# Editing a nanobody against a cupin type-2 domain-containing protein

Target: MTTPPVTDLAAELREVTAHWTPRVVGRVNDQYVKVAKLLGELTWHAHDAEDEMFLVVSGRLRIQLPDDQEVVLGPGQFHVVPRGVRHNPVADEEVEIVLIETVTTAHTGDVVVPGTVPVERQAGDFR

Starting nanobody, numbered sequentially: QVQLVESGGGLVQAGGSLRLSCTASGYSVSDLIMAWYRQAPGKERELVAAIFFSGSIHYADSVKGRFTISRDNTKNTVSLQMDSLKPEDTAVYYCNAVLFDEEYGEPDGFWGQGTQVTVSS

This is the structural model for those sequences.
């Protein structure tokens, strides 16, 4: 029986070189554990297929929600954005976080019908 | 894939100016978070300036008022105008793009090769 390695969040966050680019640091069943640094804002979005947990390690994160609601997270606090809920994460100063989110259908690959080419919109898919 | 090509680095005297340029291919710069980072020898890479999806802009405190980031959607470029340069600004400057594909649910980052900026006393 092999004991899984210990993950040090501070060490993993030091390996994060760009804001908004999550680093996968673990997996529990079909959930990825990621770390990220955020600054500024991403955009209003929703994930149709997955809930998303934001946990603050250091700093302060605001998550804007529908109907002019907002949650504010400090170190040691988390919030789960349910699937389908539009939200906009905002970091007025750099925040370090852990994300937990499910591997989506797109990460397991969709069947491509011969003679059609999926549109790639990012470095790994379509970019 | 997003490919990023930087230009405009060089040697300049303190108090001088340089304009860095980053041309993107594969995606429109209006669909990316575009940023400039810099790394001096022996130091960690640090954010200098960013333009977010909304068009809002962030500057590091150390460059605020001296540097201006701008985006030209027609040329598909992001530029960094650097004025009142100081020896402390000496670093390799990297263009960075973040692509967010809501369908796949995670951001993905891309880097240019870097361009050297050297500010002499």
């Amino acid at each position: 029986m092999t004991t899984p390695p210990v993950t040090d969040l501070a060490a993993e966050l030091r390996e994060v070189t760009a804001h908004w680019t999550p680093r996968v640091v673990g997996r529990v069943n079909d959930q990825y554990v990621k770390v990220a640094k955020l600054l500024g804002e991403l955009t209003w979005h929703a994930h149709d297929a997955e809930d998303e947990m934001f946990l603050v390690v250091s700093g302060r994160l605001r998550i804007q929600l529908p109907d002019d609601q907002e949650v504010v997270l400090g170190p040691g606090q988390f919030h789960v954005v349910p699937r389908g809920v539009r939200h906009n994460p905002v970091a007025d100063e750099e925040v370090e976080i852990v994300l937990i989110e499910t591997v989506t259908t797109a990460h397991t690959g969709d069947v491509v019908v011969p003679g059609t080419v999926p549109v790639e919109r990012q470095a790994g898919d379509f970019r | 894939q997003v490919q990023l090509v930087e230009s405009g680095g060089g040697l300049v005297q303190a108090g001088g100016s340089l304009r860095l340029s980053c041309t993107a291919s594969g995606y429109s710069v209006s669909d990316l978070i575009m940023a400039w980072y810099r790394q001096a020898p022996g130091k960690e890479r640090e954010l200098v300036a960013a333009i977010f999806f909304s068009g809002s802009i962030h500057y590091a405190d150390s460059v605020k008022g001296r540097f201006t980031i701008s985006r030209d959607n027609t040329k598909n470029t992001v530029s960094l105008q650097m004025d009142s340069l100081k020896p402390e600004d000496t670093a390799v400057y990297y263009c960075n793009a973040v692509l967010f594909d809501e369908e796949y649910g995670e951001p993905d980052g891309f880097w240019g090769q870097g361009t050297q900026v050297t500010v002499s006393s």

All structures and binding changes here are predictions, not measurements.

## Gly26Ser + Tyr27Gln + Phe100Asp + Pro107Ile

Problem: Binder Tyr27 contacts target Phe126 and Arg127, Phe100 covers Leu42, Thr43 and His45, and Pro107 meets Trp20 and Pro22. Gly26 has no steady partner. How does this variant compare with the reference, the best design so far?

Solution: Computed binding drops sharply, with no reliable pose. Charge replacing a packed ring may contribute. The starting design stays.

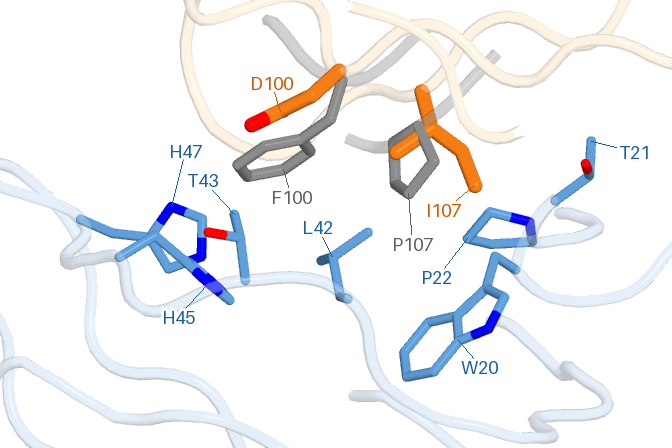
Phe100Asp and Pro107Ile overlaid on the earlier pose near target Trp20 and Leu42, with old side chains gray, new ones orange and target residues blue. The close-ups each come from a single predicted structure, whose polar contacts are dashed; the discussion ignores those that don't recur across predictions.

## Gly26Leu + Tyr27Asp + Leu99Val + Asp101Glu

Problem: Of these binder residues, Tyr27 holds target Phe126 and Arg127, and Leu99 grazes Phe126. What happens?

Solution: The set is predicted to be harmless but is not kept. The pose shifts and none of the four makes steady contact, so Tyr27 seems dispensable.

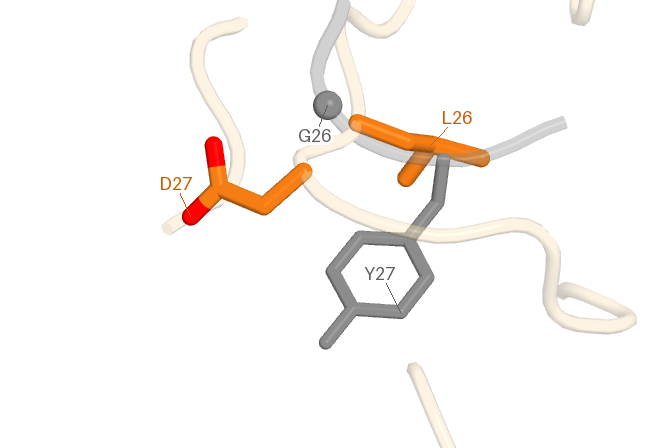
Tyr27Asp and Gly26Leu, with the old binder overlaid on the new pose and no target residue nearby.

## Ile33Gly + Phe52Thr

Problem: Binder Ile33 rests on target Trp20, and Phe52 on Leu39 and Gly40. What does shrinking both do?

Solution: Predicted affinity decreases greatly, and docking becomes uncertain. Lost hydrophobic packing probably explains it. The reference stands.

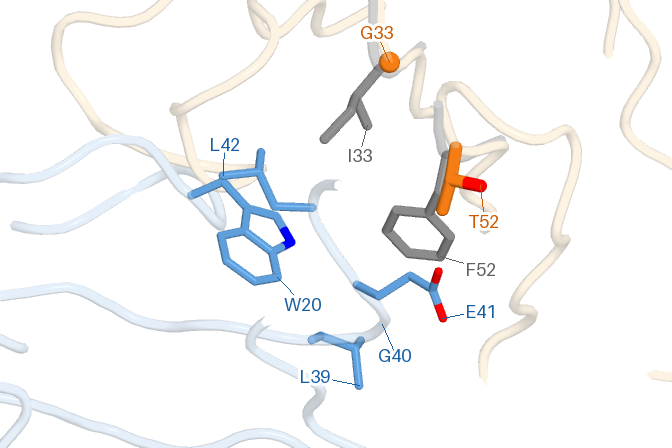
Phe52Thr and Ile33Gly overlaid on the earlier pose by target Trp20, Leu39 and Gly40.

## Asn96Lys

Problem: Binder Asn96 brushes target Ala18. How does lysine fare?

Solution: The calculation strongly disfavors it, finding no dependable pose, and Asn96 stays. Its slight contact does not explain this; asparagine may support the binder's loop.

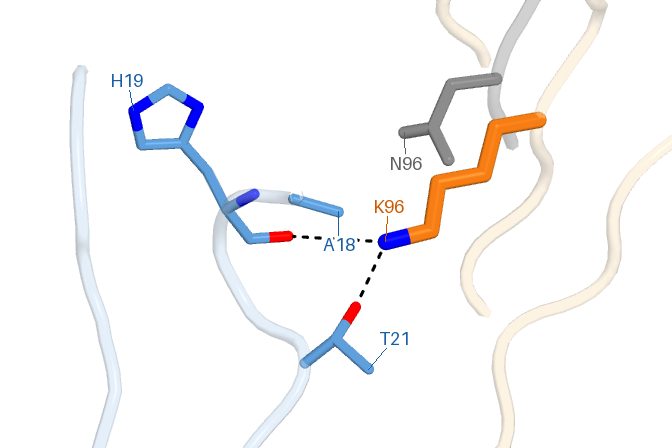
Asn96Lys beside target Ala18, His19 and Thr21.

## Val98Ile

Problem: Binder Val98 lightly touches target His19, Trp20 and Thr21. Does an extra carbon matter?

Solution: Computed binding holds level. Isoleucine, similarly branched, makes the same light contacts. Valine stays.

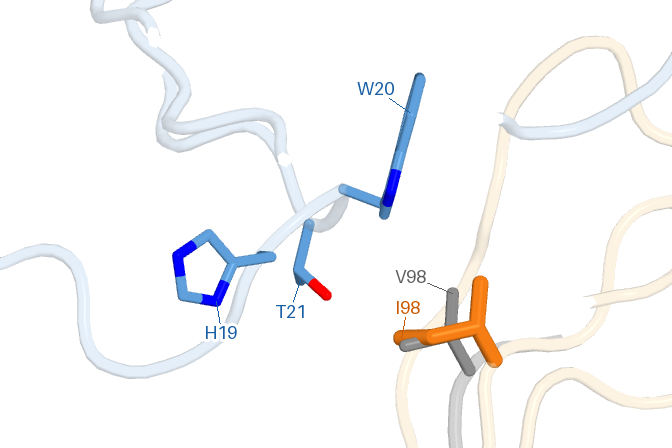
Val98Ile beside target His19, Trp20 and Thr21.

## Phe52Tyr + Glu106Leu

Problem: Binder Phe52 lies against target Leu39 and Gly40. Glu106 forms a salt bridge with target Lys34 but sits near the negative Glu101. What follows?

Solution: The variant comes out far ahead in the prediction and becomes the reference. Tyr52 keeps the packing and hydrogen-bonds to Leu39's backbone, while Leu106 packs on Lys34 and Glu101. Binder Ser54 also gains a hydrogen bond to Glu41, and Val98 settles on Trp20. The added bonds or relieved repulsion could be responsible.

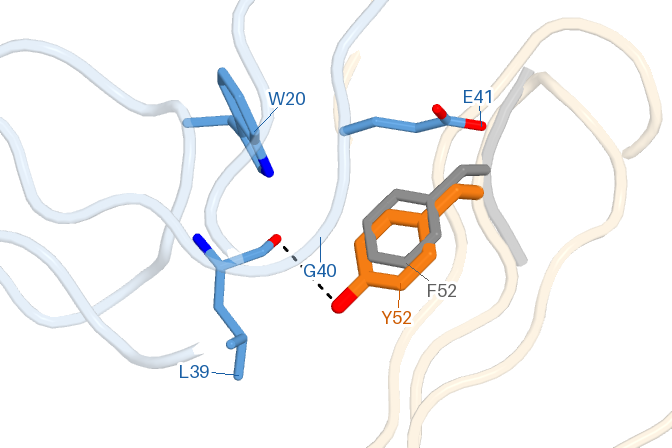
Phe52Tyr near target Leu39, Gly40 and Glu41.

## Pro107Leu

Problem: Binder Pro107 sits against target Trp20 and Pro22. What does leucine do?

Solution: Predicted affinity barely moves, and proline stays. In a shifted pose, Leu107 only skims the target and binder Trp111 loses Thr17, but Leu106 takes over Trp20 and Pro22, perhaps compensating.

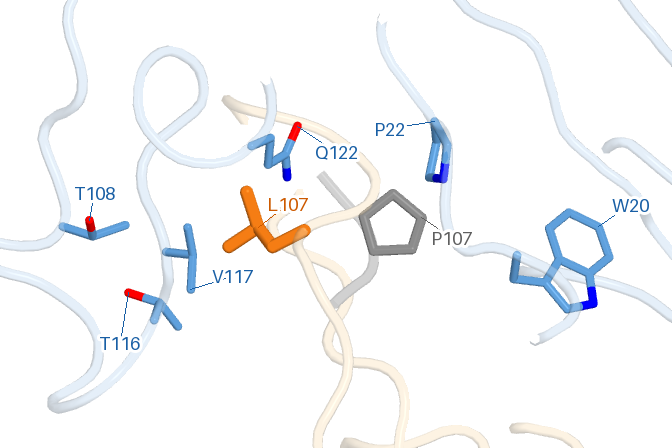
Pro107Leu near target Trp20, Pro22, Val117 and Gln122.

## Phe53Arg + Val98Leu + Glu102Thr + Pro107Arg

Problem: Binder Phe53 contacts target Leu42 and Thr43, Val98 and Pro107 share Trp20, and Glu102 engages His45, Ala46 and Arg86. What is the effect?

Solution: The set is predicted to be very harmful, yields no credible pose and is dropped. Arginines may suit these hydrophobic patches poorly, though no edit is isolated.

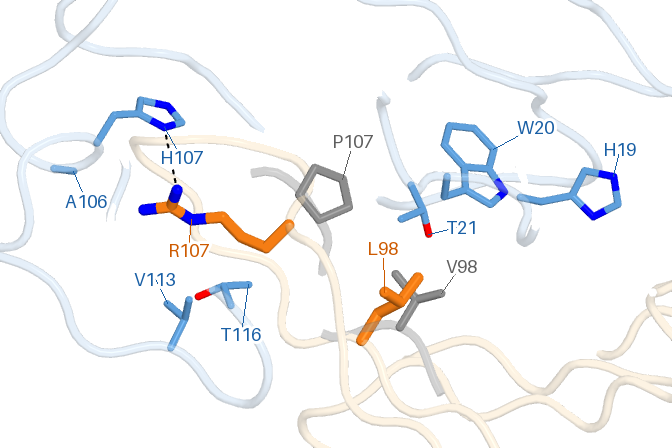
Pro107Arg and Val98Leu near target His19, Trp20 and Thr21.

## Glu103Thr

Problem: Binder Glu103 has no steady target partner. Does removing its charge register?

Solution: Computed binding is essentially unchanged, likely because threonine finds no partner either. The reference stands.

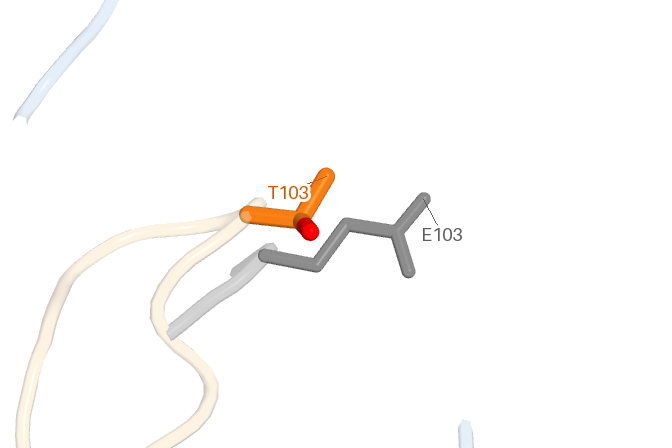
Glu103Thr, with no target residue close enough to draw.

## Phe53Ser + Tyr104Asp

Problem: Binder Phe53 packs against target Leu42 and Thr43, and Tyr104 against Ala106 and His107. How do small polar replacements fare?

Solution: They fall far behind in the prediction and are discarded. Both barely reach the target. Binder Ile33 gains Leu42, but Glu102, Pro107 and Trp111 each lose a contact, suggesting wider loosening.

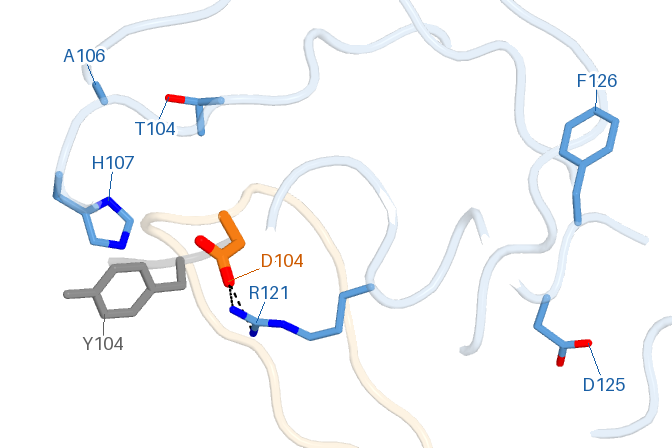
Tyr104Asp near target Thr104, Ala106 and His107.

## Tyr104Thr + Leu106Glu

Problem: Binder Tyr104 leans on target Ala106 and His107, and Leu106 on Lys34 and Glu101. What changes?

Solution: The calculation rates this about even, so the reference stays. Binder Thr104 makes only glancing contact, Glu102 loses His45 and Ala46, and Glu106 regains both salt bridge and repulsion. This hints that Tyr52 mattered more than Leu106 earlier.

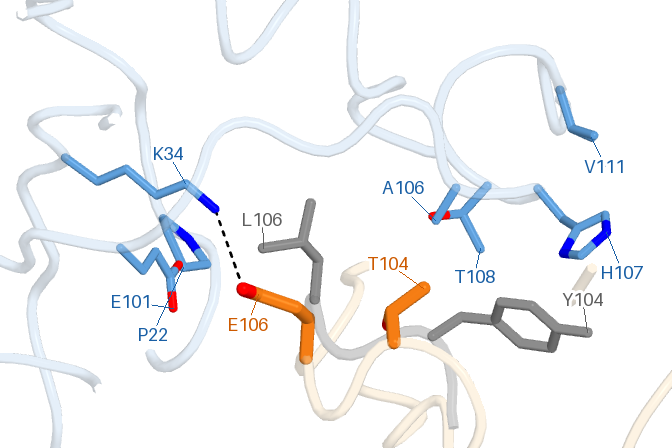
Leu106Glu and Tyr104Thr near target Lys34, Glu101 and Ala106.

## Val98Trp

Problem: Binder Val98 now packs on target Trp20. What does a large ring do here?

Solution: Predicted affinity decreases steeply, with no trustworthy pose. The site probably has room for isoleucine but not tryptophan. Valine stays.

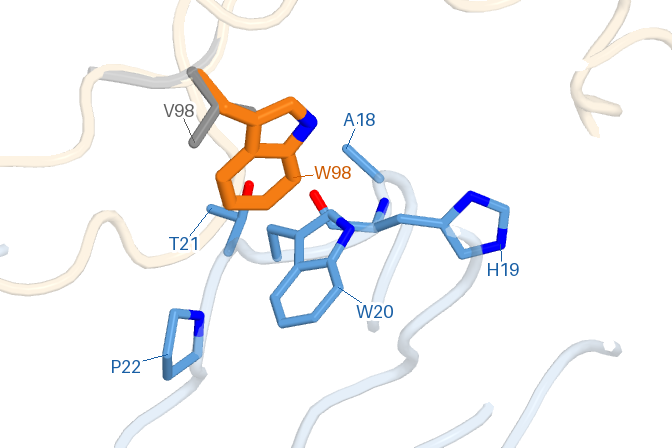
Val98Trp overlaid on the earlier pose near target His19, Trp20 and Thr21.

## Phe53Ile

Problem: Binder Phe53 contacts target Leu42 and Thr43. How does a branched aliphatic side chain compare?

Solution: It is predicted to be helpful and enters the reference. Ile53 packs on Thr43 alone, while binder Leu106 gains Pro22. A compact hydrophobic group may seat better, though the contacts leave this unclear.

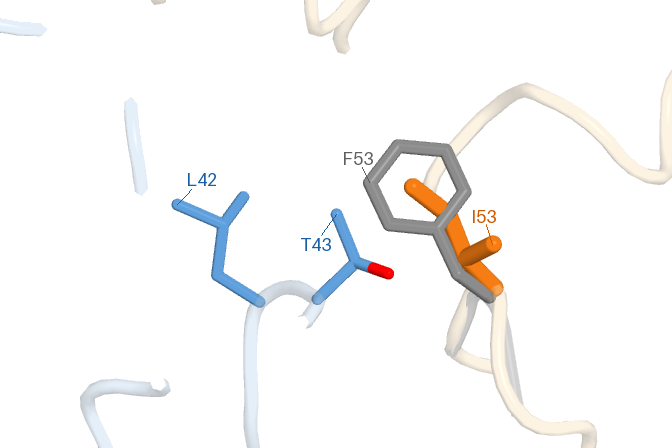
Phe53Ile beside target Leu42 and Thr43.

## Tyr52Gly + Ser56Asn + Glu102Gly + Tyr104Glu

Problem: Binder Tyr52 holds target Leu39 and Gly40, and Glu102 holds His45 and Ala46. Ser56 brushes Glu41, and Tyr104 grazes target Thr104 and Thr108. What results?

Solution: Computed binding goes far down, without a convincing pose. The glycines strip away contacting side chains, a plausible cause. Nothing is kept.

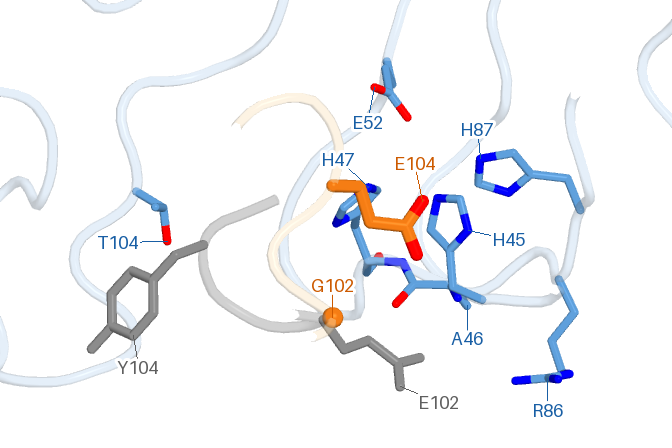
Tyr104Glu and Glu102Gly overlaid on the earlier pose near target His45, Ala46 and Arg86.

## Asn96Gly + Phe100Tyr

Problem: Binder Asn96 skims target Ala18, and Phe100 covers Leu42, Thr43 and His45. How does the pair do?

Solution: It is heavily disfavored by the calculation and dropped. Gly96 makes no steady contact, Tyr100 loses Thr43, and binder Leu106 loses Pro22. Either edit could be responsible, although the lysine result also suggests that Asn96 matters.

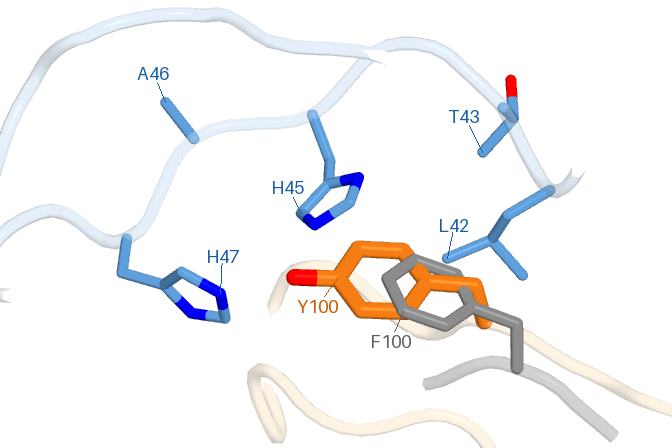
Phe100Tyr near target Leu42, Thr43 and His45.

## Ser54Gln + Phe100Leu + Leu106Glu + Pro107Leu

Problem: Binder Ser54 hydrogen-bonds to target Glu41, and Phe100 covers Leu42, Thr43 and His45. Leu106 rests on Trp20 and Pro22, while Pro107 grazes Thr21. What happens?

Solution: Predicted affinity increases, making this the reference. The pose shifts. Gln54 packs on Glu41 and hydrogen-bonds to Thr43 and Leu42's backbone. Leu100 keeps Leu42 and His45, and Leu107 covers Trp20, Pro22 and Leu42. Glu106 pairs with Lys34, hydrogen-bonds to target Thr104 and touches Arg121, though binder Glu102 loses Ala46. The edits may cooperate, since Pro107Leu alone changed little.

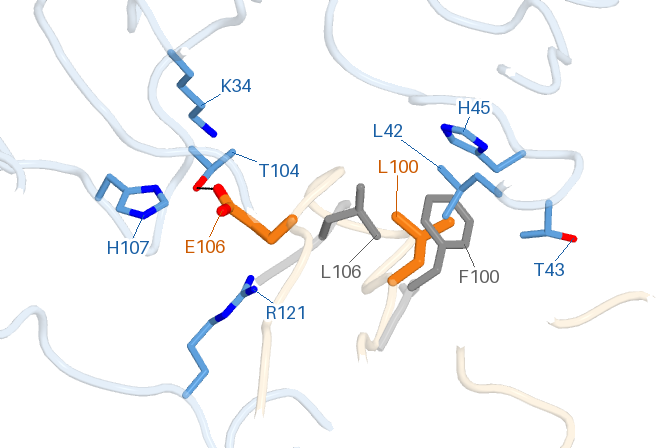
Leu106Glu and Phe100Leu near target Lys34, Leu42 and His45, with the old binder overlaid on the new pose.

## Gln54Lys + Tyr104Thr + Leu107Ala + Gly109Ala

Problem: Binder Gln54 engages target Glu41, Leu42 and Thr43, and Tyr104 packs on target Thr104. Leu107 covers Trp20, Pro22 and Leu42, and Gly109 brushes Thr21. How does this variant fare?

Solution: It comes out far behind in the prediction and is not kept. In a shifted pose, Lys54 forms a salt bridge with Glu41 and Ala109 packs on Thr21. These apparently cannot offset losing glutamine's hydrogen bonds and most packing at binder positions 104 and 107.

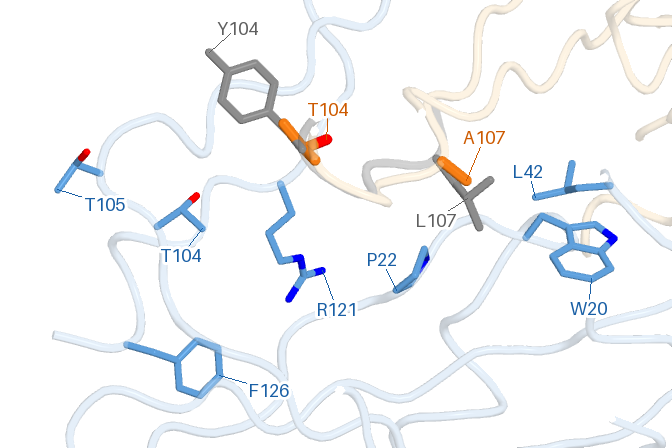
Tyr104Thr and Leu107Ala near target Trp20, Pro22, Leu42 and Thr104.

## What this target wants

The best design carries Phe52Tyr + Phe53Ile + Ser54Gln + Phe100Leu + Pro107Leu, with Glu106 restored. Its predicted binding is far above the start's, with a confidently modelled interface.

Final sequence: QVQLVESGGGLVQAGGSLRLSCTASGYSVSDLIMAWYRQAPGKERELVAAIYIQGSIHYADSVKGRFTISRDNTKNTVSLQMDSLKPEDTAVYYCNAVLLDEEYGELDGFWGQGTQVTVSS

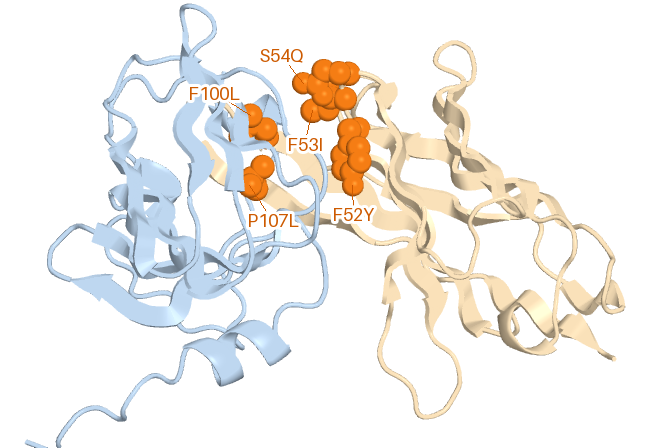
The final complex, target pale blue and binder pale orange, with side chains that differ from the start as orange spheres.

The predictions favor hydrophobic cover of target Trp20, Pro22 and Leu42, shared among binder Ile33, Val98, Leu100 and Leu107. Along target Leu39 to Thr43, they favor tyrosine at binder position 52 and glutamine at 54, both reaching the backbone, with isoleucine between them. Acidic binder residues complement the basic ones opposite: Glu106 meets Lys34, while Asp101 and Asp108 meet Arg121. Framework Tyr37, Leu47 and Trp111, never edited, hold target Ala18 and His19.

The calculations disfavor replacing binder Asn96 or putting a bulky ring at 98. Judging from combined edits, they also disfavor shrinking core contacts to glycine, serine or alanine, and placing charges on the hydrophobic patches.